# A nanobody on the aromatic loop of a MarR family regulator

The nanobody covered a surface made mostly of loops on its target, a MarR family transcriptional regulator. One loop, rich in aromatic side chains, formed the center of the site, while a second loop and a helix supplied charged edges.

Target sequence: MIVLSKRERETLREISKWSCFYAHWQPKTRAKLEKMNLVANVEPEGKAENYQLTKKGRELLKQLTDAGAYS

Starting nanobody: DVQLVESGGGLVQPGGSLRLSCAASGFTSRILAMSWFRQAPGKEREFIGAIDWSDGSTYYADSEKGRFTISRDNSKNTLYLQMNSLRPEDTAVYYCAAIARRSSYSRGLTEYWGQGTLVTVSS

This is the structural model for those sequences.
Amino acid sequence: MIVLSKRERETLREISKWSCFYAHWQPKTRAKLEKMNLVANVEPEGKAENYQLTKKGRELLKQLTDAGAYS
Amino acid sequence: DVQLVESGGGLVQPGGSLRLSCAASGFTSRILAMSWFRQAPGKEREFIGAIDWSDGSTYYADSEKGRFTISRDNSKNTLYLQMNSLRPEDTAVYYCAAIARRSSYSRGLTEYWGQGTLVTVSS
């Protein structure tokens, strides 16, 4: 069971909006989401890490959105 | 060569305002995002906010209290930070960063940094 704080669920949604979400923009919250396998680095070839939602993260975002968590 | 050059730093009294600029040059591929960080003496670097270079959407760190505004001028390839209601705790070196690919053919992202500009808030 995954329970997100307000900061965590807002950060999850924010990451979903960006084509590039750099690791240092929200390092603590991003690391928490990464530990839950909700986001991952998709740029292994670069020196800068780019975080995007995993499949699990997209599914949770949809569930939260459908439940009105971002209204 | 890629360069980020910050300017606009200086000494300002509490309650004052400053506008920082960061001029970007020498990029051979599209800049994806630009951002501001700061580092006070003895503290870790702190993210302030970022702007998507394609559509101008902004994102600010949770700790930011609405006194700072990020904007850009695409015609000058320049990032701005408007700082209002400055306080002594805002004293720091302010850094501009850009995220871009090394080339238009590369998937790899690279982070580019400026040299920093010092902002001192003191009466």

Numbering runs sequentially along each chain and follows no antibody scheme. All structures and binding effects described here were computed, and none was measured.

The target's aromatic loop ran from Trp18 to Gln26 and met both the binder's framework and its three complementarity-determining regions (CDRs). CDR3 also reached the target's second loop, from Glu43 to Asn50. Each trial edited the parent sequence, meaning the best design so far, and its edits were carried forward only if predicted binding improved.

## CDR2 and its neighbors on the aromatic loop

Trial 1 put valine in place of the binder's Thr28, asparagine in place of Asp52 and glycine in place of Asp55. Only Asp52 had a steady target contact, with Trp18. Predicted binding was improved, and this became the parent sequence. Asn52 still lay against Trp18. Binder Ser35 gained a hydrogen bond to target Trp25 and binder Phe37 reached target Tyr22, while binder Tyr59 and Arg101 lost target Trp25 and Glu43, respectively. Removing negative charge near an aromatic surface may have helped.

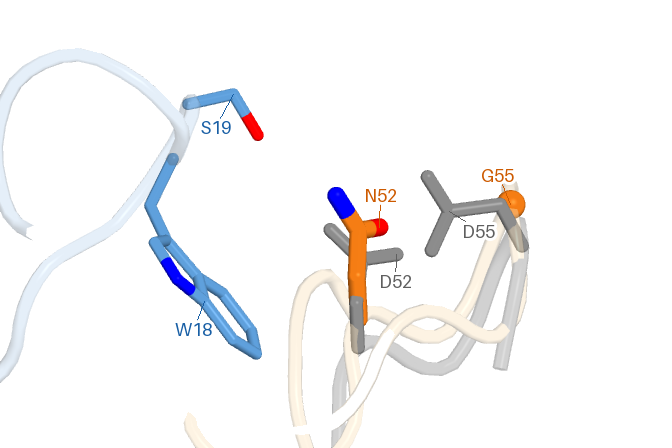
Asparagine in place of Asp52 and glycine in place of Asp55, with old side chains gray, new ones orange, and target Trp18 and Ser19 blue. The close-ups each come from a single predicted structure, whose polar contacts are dashed; the discussion ignores those that don't recur across predictions.

Trial 2 tried serine in place of Ala50, which touched target Trp25, and leucine in place of Ile99, which touched target Cys20 and Tyr22. Computed binding went down. No reliable bound structure emerged, so a cost from placing a hydroxyl against the tryptophan ring was only a possibility.

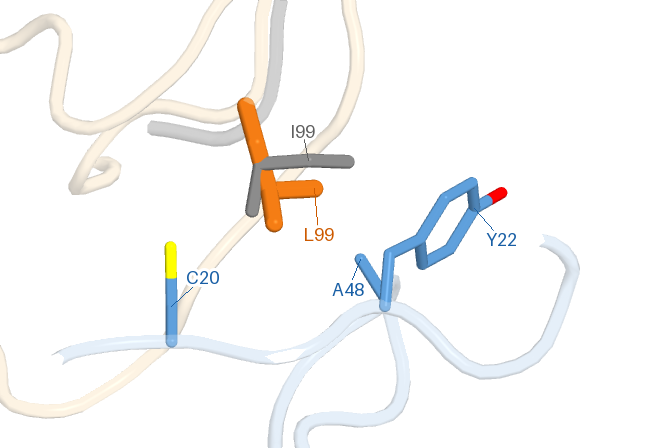
Leucine in place of Ile99, with target Cys20, Tyr22 and Ala48.

Trial 3 combined valine in place of Leu32, arginine in place of Tyr59 and proline in place of Glu111. On the target, Leu32 had touched Cys20, Tyr59 had spanned Glu14, Trp18, Phe21 and Gln26, and Glu111 had hydrogen-bonded to Tyr22. The modelled interaction got much weaker, and the binder's placement became uncertain. Losing a broad aromatic contact and a hydrogen-bonding carboxylate together was probably costly.

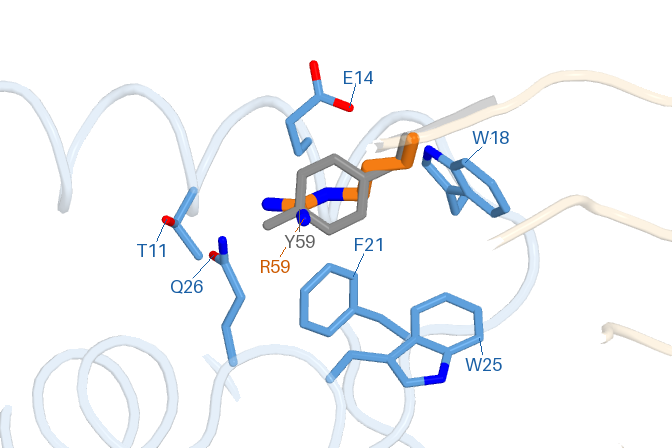
Arginine in place of Tyr59, with target Glu14, Trp18, Phe21, Trp25 and Gln26.

## CDR3 between target Tyr22 and Glu43

Trial 4 put threonine in place of Val28, which had no steady partner, and aspartate in place of Glu111, which bonded to target Tyr22. Computed binding went up sharply, and both edits entered the parent sequence. Asp111 kept the hydrogen bond and also touched target Ala48. Binder Leu109 settled against target Cys20 and Ala48, and binder Arg101 regained its salt bridge to target Glu43. In this setting, the shorter acid may have let CDR3 sit closer.

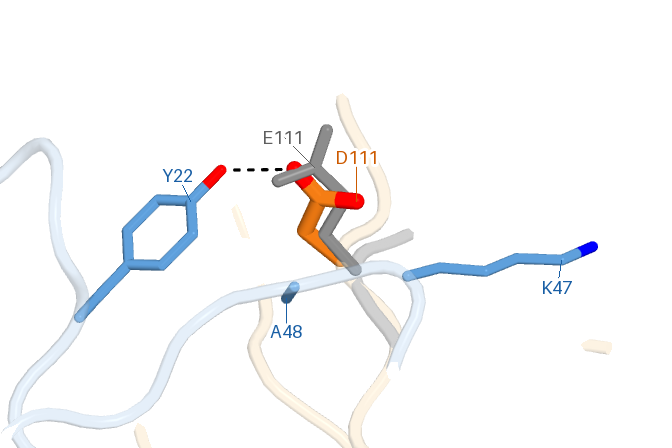
Aspartate in place of Glu111, with target Tyr22, Lys47 and Ala48.

Trial 5 tested leucine in place of Ile51, which grazed target Trp18, and lysine in place of Arg101, the partner of target Glu43. Predicted binding was reduced. Lys101 made no steady contact and binder Leu109 lost its packing against target Cys20 and Ala48, although binder Arg102 gained a hydrogen bond to the backbone of target Glu45. Lysine kept the charge but perhaps lacked arginine's reach.

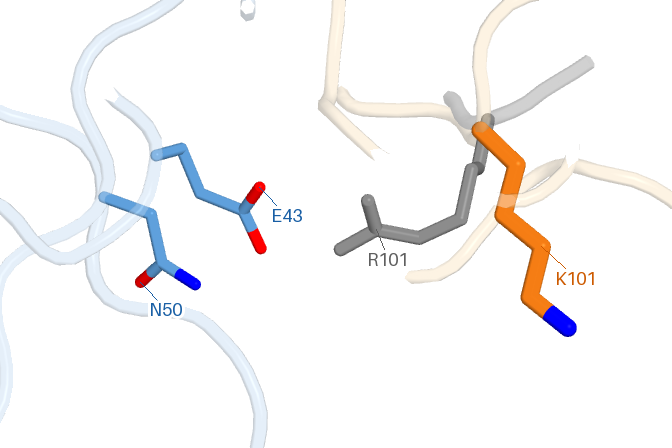
Lysine in place of Arg101, with target Glu43 and Asn50.

## Around target Trp25 and the second loop

Trial 6 introduced valine in place of Ala33, histidine in place of Ala50 and isoleucine in place of Gly108. Both alanines had rested against target Trp25, while Gly108 had brushed target Glu43 and Gly46. The combination was computed to be very unfavorable and gave no dependable complex. The larger side chains probably took space that Trp25 needed.

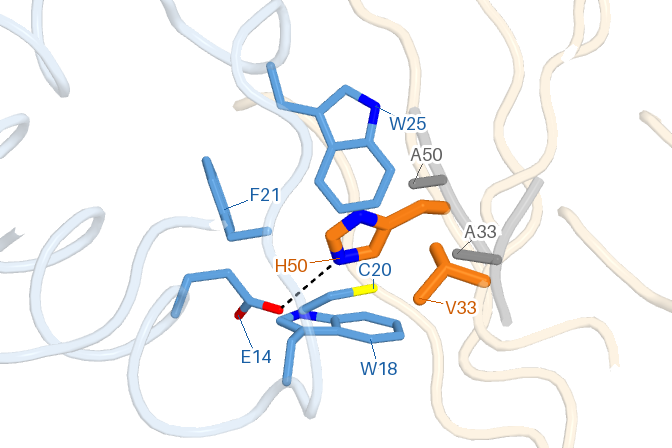
Histidine in place of Ala50 and valine in place of Ala33, with target Trp18, Cys20, Phe21 and Trp25.

Trial 7 used glutamate in place of Ser35, threonine in place of Ile51 and isoleucine in place of Leu109. Ser35 had bonded to target Trp25, and Ile51 had skimmed target Trp18. Leu109 had lain among target Cys20, Glu43, Ala48 and Asn50, with backbone hydrogen bonds to Lys47 and Ala48. Computed binding fell steeply. Glu35 bonded to target His24 and Trp25, but Ile109 lacked the backbone bonds, and binder Asp111 lost its bond to target Tyr22. Isoleucine's branching near the backbone may have shifted CDR3.

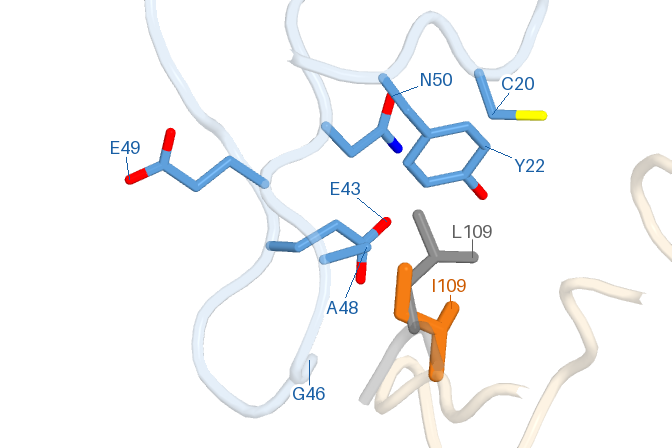
Isoleucine in place of Leu109, with target Cys20, Tyr22, Glu43, Ala48 and Asn50.

Trial 8 put serine in place of Arg101, which paired with target Glu43, and asparagine in place of the lightly engaged Gly108. The modelled interaction got weaker. Ser101 found no steady partner, and Asn108 only grazed target Glu43 and Glu45. The missing salt bridge was the simplest explanation.

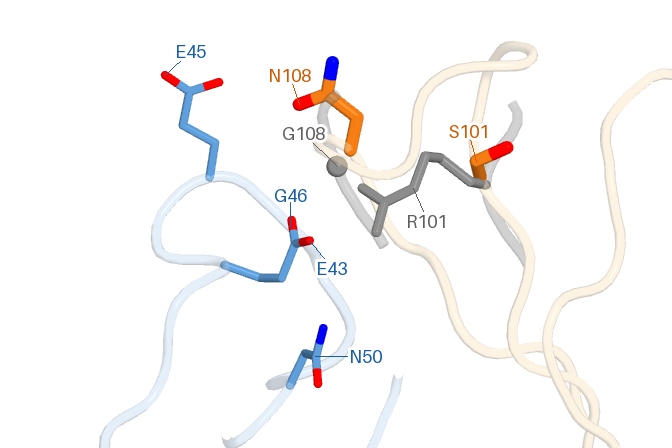
Asparagine in place of Gly108 and serine in place of Arg101, with target Glu43, Glu45, Gly46 and Asn50.

Trial 9 brought valine in place of Ile99, serine in place of Thr110 and glutamate in place of Asp111. On the target, Ile99 had met Cys20 and Tyr22, Thr110 had brushed Lys47 and Ala48, and Asp111 had met Tyr22 and Ala48. Predicted binding was greatly reduced. Val99 kept the same partners, but Glu111 missed Ala48, and binder Phe37 and Trp113 parted from Tyr22. Together, these conservative edits seemed to loosen the enclosure around that ring.

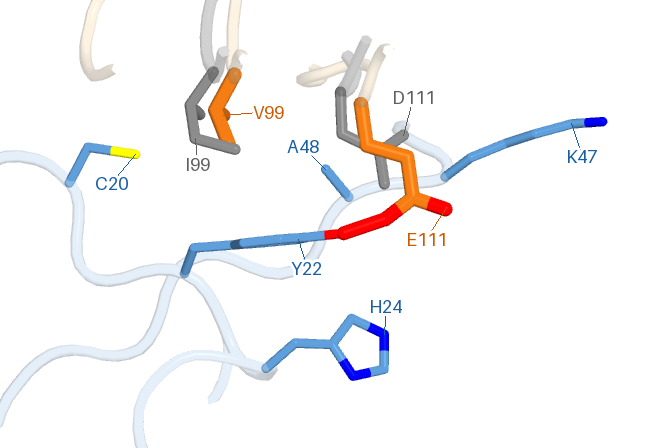
Glutamate in place of Asp111 and valine in place of Ile99, with target Cys20, Tyr22 and Ala48.

## The CDR2 side of the interface

Trial 10 tried phenylalanine in place of Ile51 and tryptophan in place of Thr58. Both old residues had grazed target Trp18, and Thr58 also target Glu14. Computed binding dropped markedly. Neither new ring made more than glancing contact, while binder Arg101 lost its salt bridge and Leu109 some packing. The local contacts did not explain these losses in CDR3.

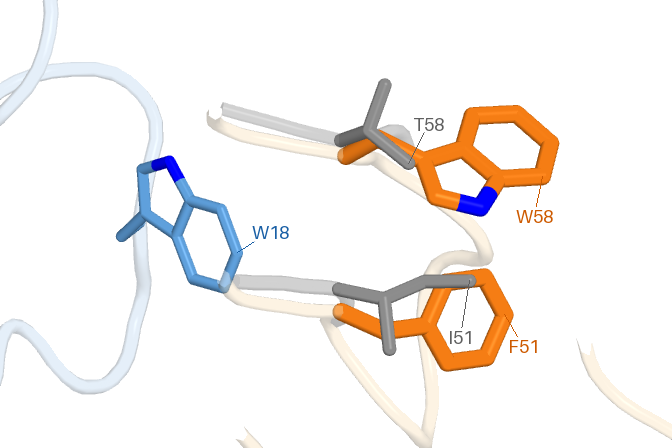
Tryptophan in place of Thr58 and phenylalanine in place of Ile51, with target Trp18.

Trial 11 put leucine in place of Ala33, beside target Trp25, and serine in place of Tyr59, which covered target Glu14, Trp18, Phe21, Trp25 and Gln26. The pair was computed to be strongly unfavorable, with no trustworthy binding arrangement. Leucine may have crowded Trp25, while serine was probably too small to cover the neighboring rings.

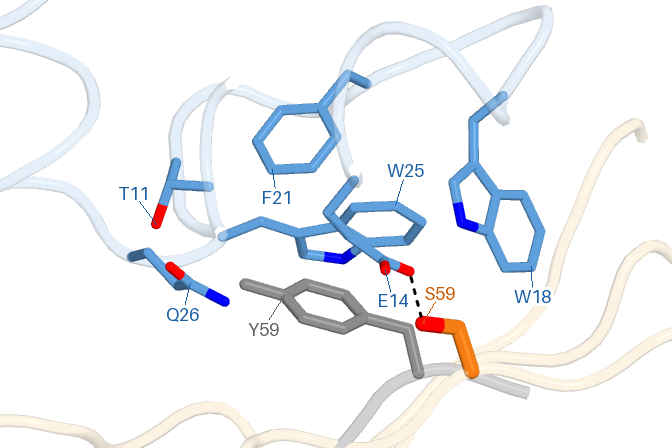
Serine in place of Tyr59, with target Glu14, Trp18, Phe21, Trp25 and Gln26.

Trial 12 combined aspartate in place of Ala50, valine in place of Tyr59 and phenylalanine in place of Leu109. Ala50 and Tyr59 had shared target Trp25, and Leu109 had bridged the two target loops. The modelled interaction became far weaker, and the complex was too uncertain to interpret. A charge against Trp25 or poorly fitting shapes at the other positions could have contributed.

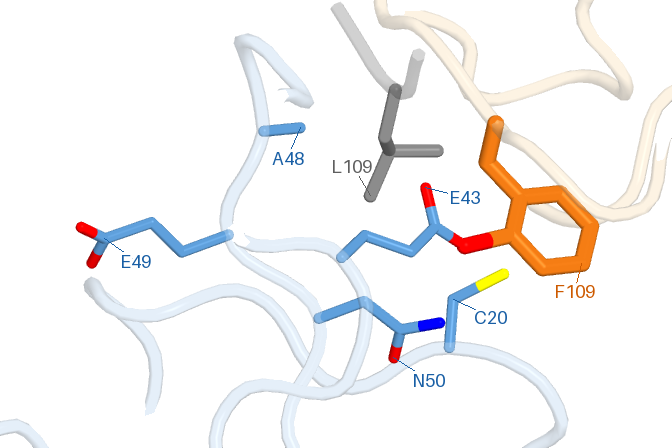
Phenylalanine in place of Leu109, with target Cys20, Glu43, Ala48 and Asn50.

## Contacts across both target loops

Trial 13 tested lysine in place of Leu109, tyrosine in place of Thr110 and valine in place of Asp111. This stretch had followed target Lys47 and Ala48 and bonded to target Tyr22. Predicted binding was much reduced. Lys109 formed a salt bridge with target Glu43 as binder Arg101 lost its own. Tyr110 leaned on Lys47, and Val111 touched Tyr22 and Ala48 without a hydrogen bond. The new contacts apparently could not repay the lost ones.

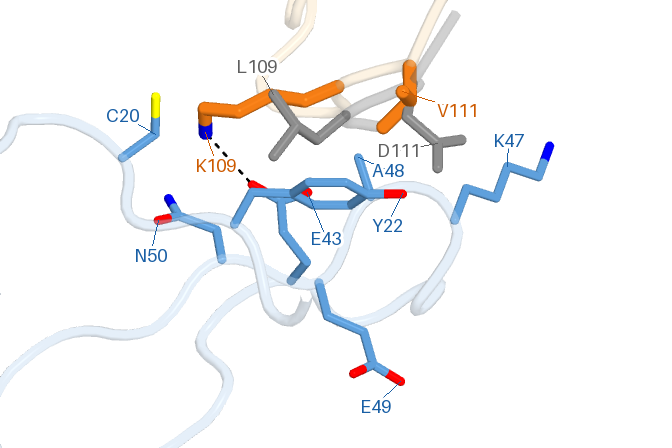
Lysine in place of Leu109 and valine in place of Asp111, with target Cys20, Tyr22, Glu43 and Ala48.

Trial 14 used leucine in place of Tyr59, leucine in place of Arg101 and glutamate in place of Asp111. The old residues had made polar links to target Gln26, Glu43 and Tyr22, respectively. Computed binding went far down. Only the Tyr22 link survived, although Leu59 kept much of the tyrosine's packing and the backbone of binder Tyr60 picked up Gln26. Hydrophobic contact alone seemed a poor substitute.

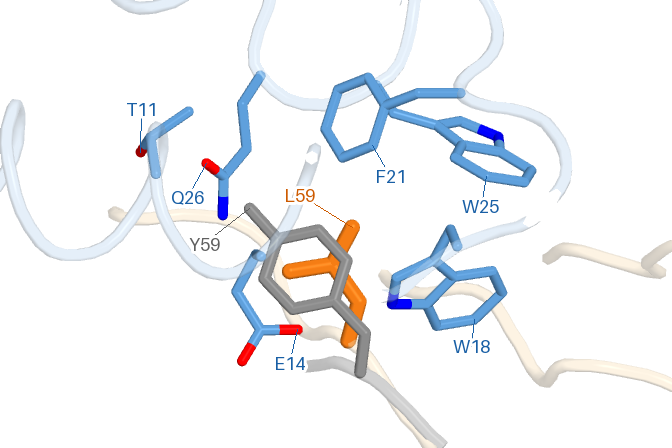
Leucine in place of Tyr59, with target Glu14, Trp18, Phe21, Trp25 and Gln26.

Trial 15 introduced glycine in place of Leu32, arginine in place of Tyr59 and isoleucine in place of Leu109. Both leucines had touched target Cys20, and Tyr59 had lain across the aromatic loop. The modelled interaction weakened greatly, leaving no well-defined complex. Removing packing on both sides of the site was a plausible cause.

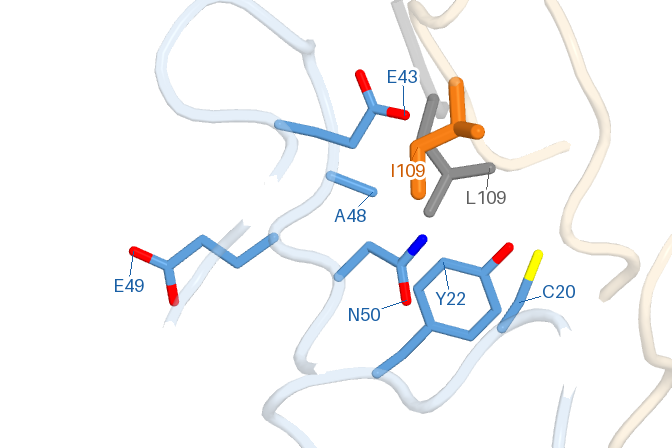
Isoleucine in place of Leu109, with target Cys20, Tyr22, Glu43, Ala48 and Asn50.

Trial 16 put serine in place of Thr110, which brushed target Lys47 and Ala48, and glutamate in place of Asp111, which met target Tyr22 and Ala48. This was computed to be highly unfavorable. Glu111 kept the Tyr22 hydrogen bond, but neither it nor binder Leu109 packed against Ala48, and binder Trp113 left Tyr22. The longer acid may have fitted poorly among these neighbors, though the lost threonine methyl could also have mattered.

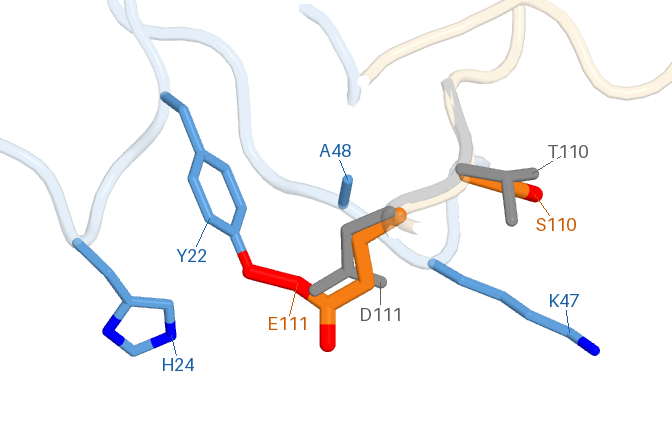
Glutamate in place of Asp111 and serine in place of Thr110, with target Tyr22, His24, Lys47 and Ala48.

Trial 17 tried valine in place of Ala50, arginine in place of Tyr59 and tyrosine in place of Leu109. Ala50 and Tyr59 had contacted target Trp25, while Leu109 had sat between target Cys20 and the second loop. Predicted binding was sharply reduced, and the binder could not be placed reliably. Extra bulk at positions 50 and 109 may have compounded the loss of the Tyr59 ring.

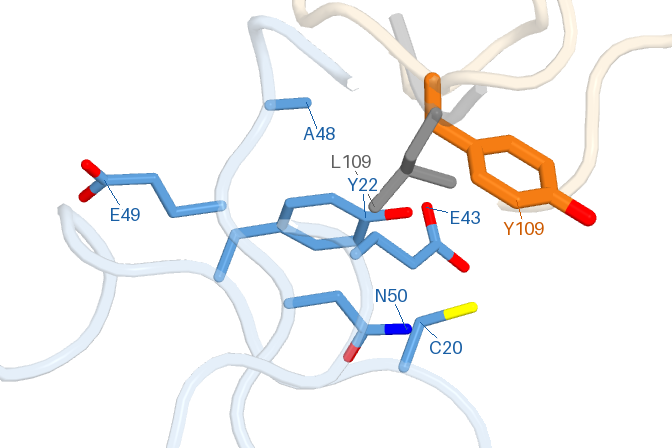
Tyrosine in place of Leu109, with target Cys20, Tyr22, Glu43, Ala48 and Asn50.

Trial 18 combined methionine in place of Leu32, leucine in place of Ile99 and glutamate in place of Asp111. On the target, Leu32 had touched Cys20, Ile99 had touched Cys20 and Tyr22, and Asp111 had met Tyr22 and Ala48. The modelled interaction got stronger, and all three edits were kept. Met32 stayed on Cys20, Leu99 lay against target Tyr22 and Trp25, and Glu111 retained both the Tyr22 bond and the Ala48 contact. The backbone of binder Leu109 traded its bond to target Lys47 for one to Glu43. Leu99 and Glu111 had each appeared in unfavorable combinations, so their value probably depended on their neighbors.

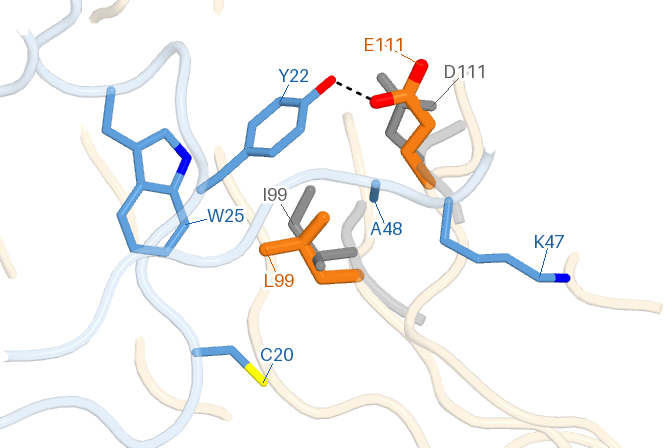
Glutamate in place of Asp111 and leucine in place of Ile99, with target Cys20, Tyr22, Trp25 and Ala48.

## The interface as a whole

Trial 18 gave the best design overall, with predicted binding far stronger than at the start. Its new residues were Met32, Asn52, Gly55 and Leu99, as positions 28 and 111 had reverted.

Final nanobody: DVQLVESGGGLVQPGGSLRLSCAASGFTSRIMAMSWFRQAPGKEREFIGAINWSGGSTYYADSEKGRFTISRDNSKNTLYLQMNSLRPEDTAVYYCAALARRSSYSRGLTEYWGQGTLVTVSS

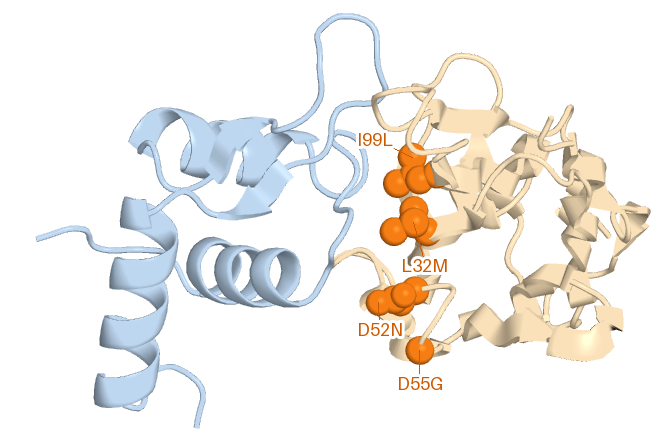
The final complex, with the target pale blue, the binder pale orange and side chains that differ from the start as orange spheres.

Because edits always came in groups, preferences at single positions remained inferences. Along the aromatic loop, the predictions favored a binder with small alanines at 33 and 50 and a hydrogen-bonding serine at 35 to accommodate target Trp25, with framework Phe37 and Phe47 alongside. They also favored tyrosine at 59 for broad packing and its bond to target Gln26, a neutral residue at 52, and hydrophobic side chains at 32 and 99.

Toward the second loop, they favored arginine at 101 for target Glu43 and leucine at 109 for packing and backbone pairing. At 111, they preferred an acid that both bonded to target Tyr22 and touched Ala48, with either length serving in the right surroundings. They disfavored combinations that crowded target Trp25, added large rings at binder positions 51 and 58, or replaced the binder's Tyr59, Arg101 or Leu109.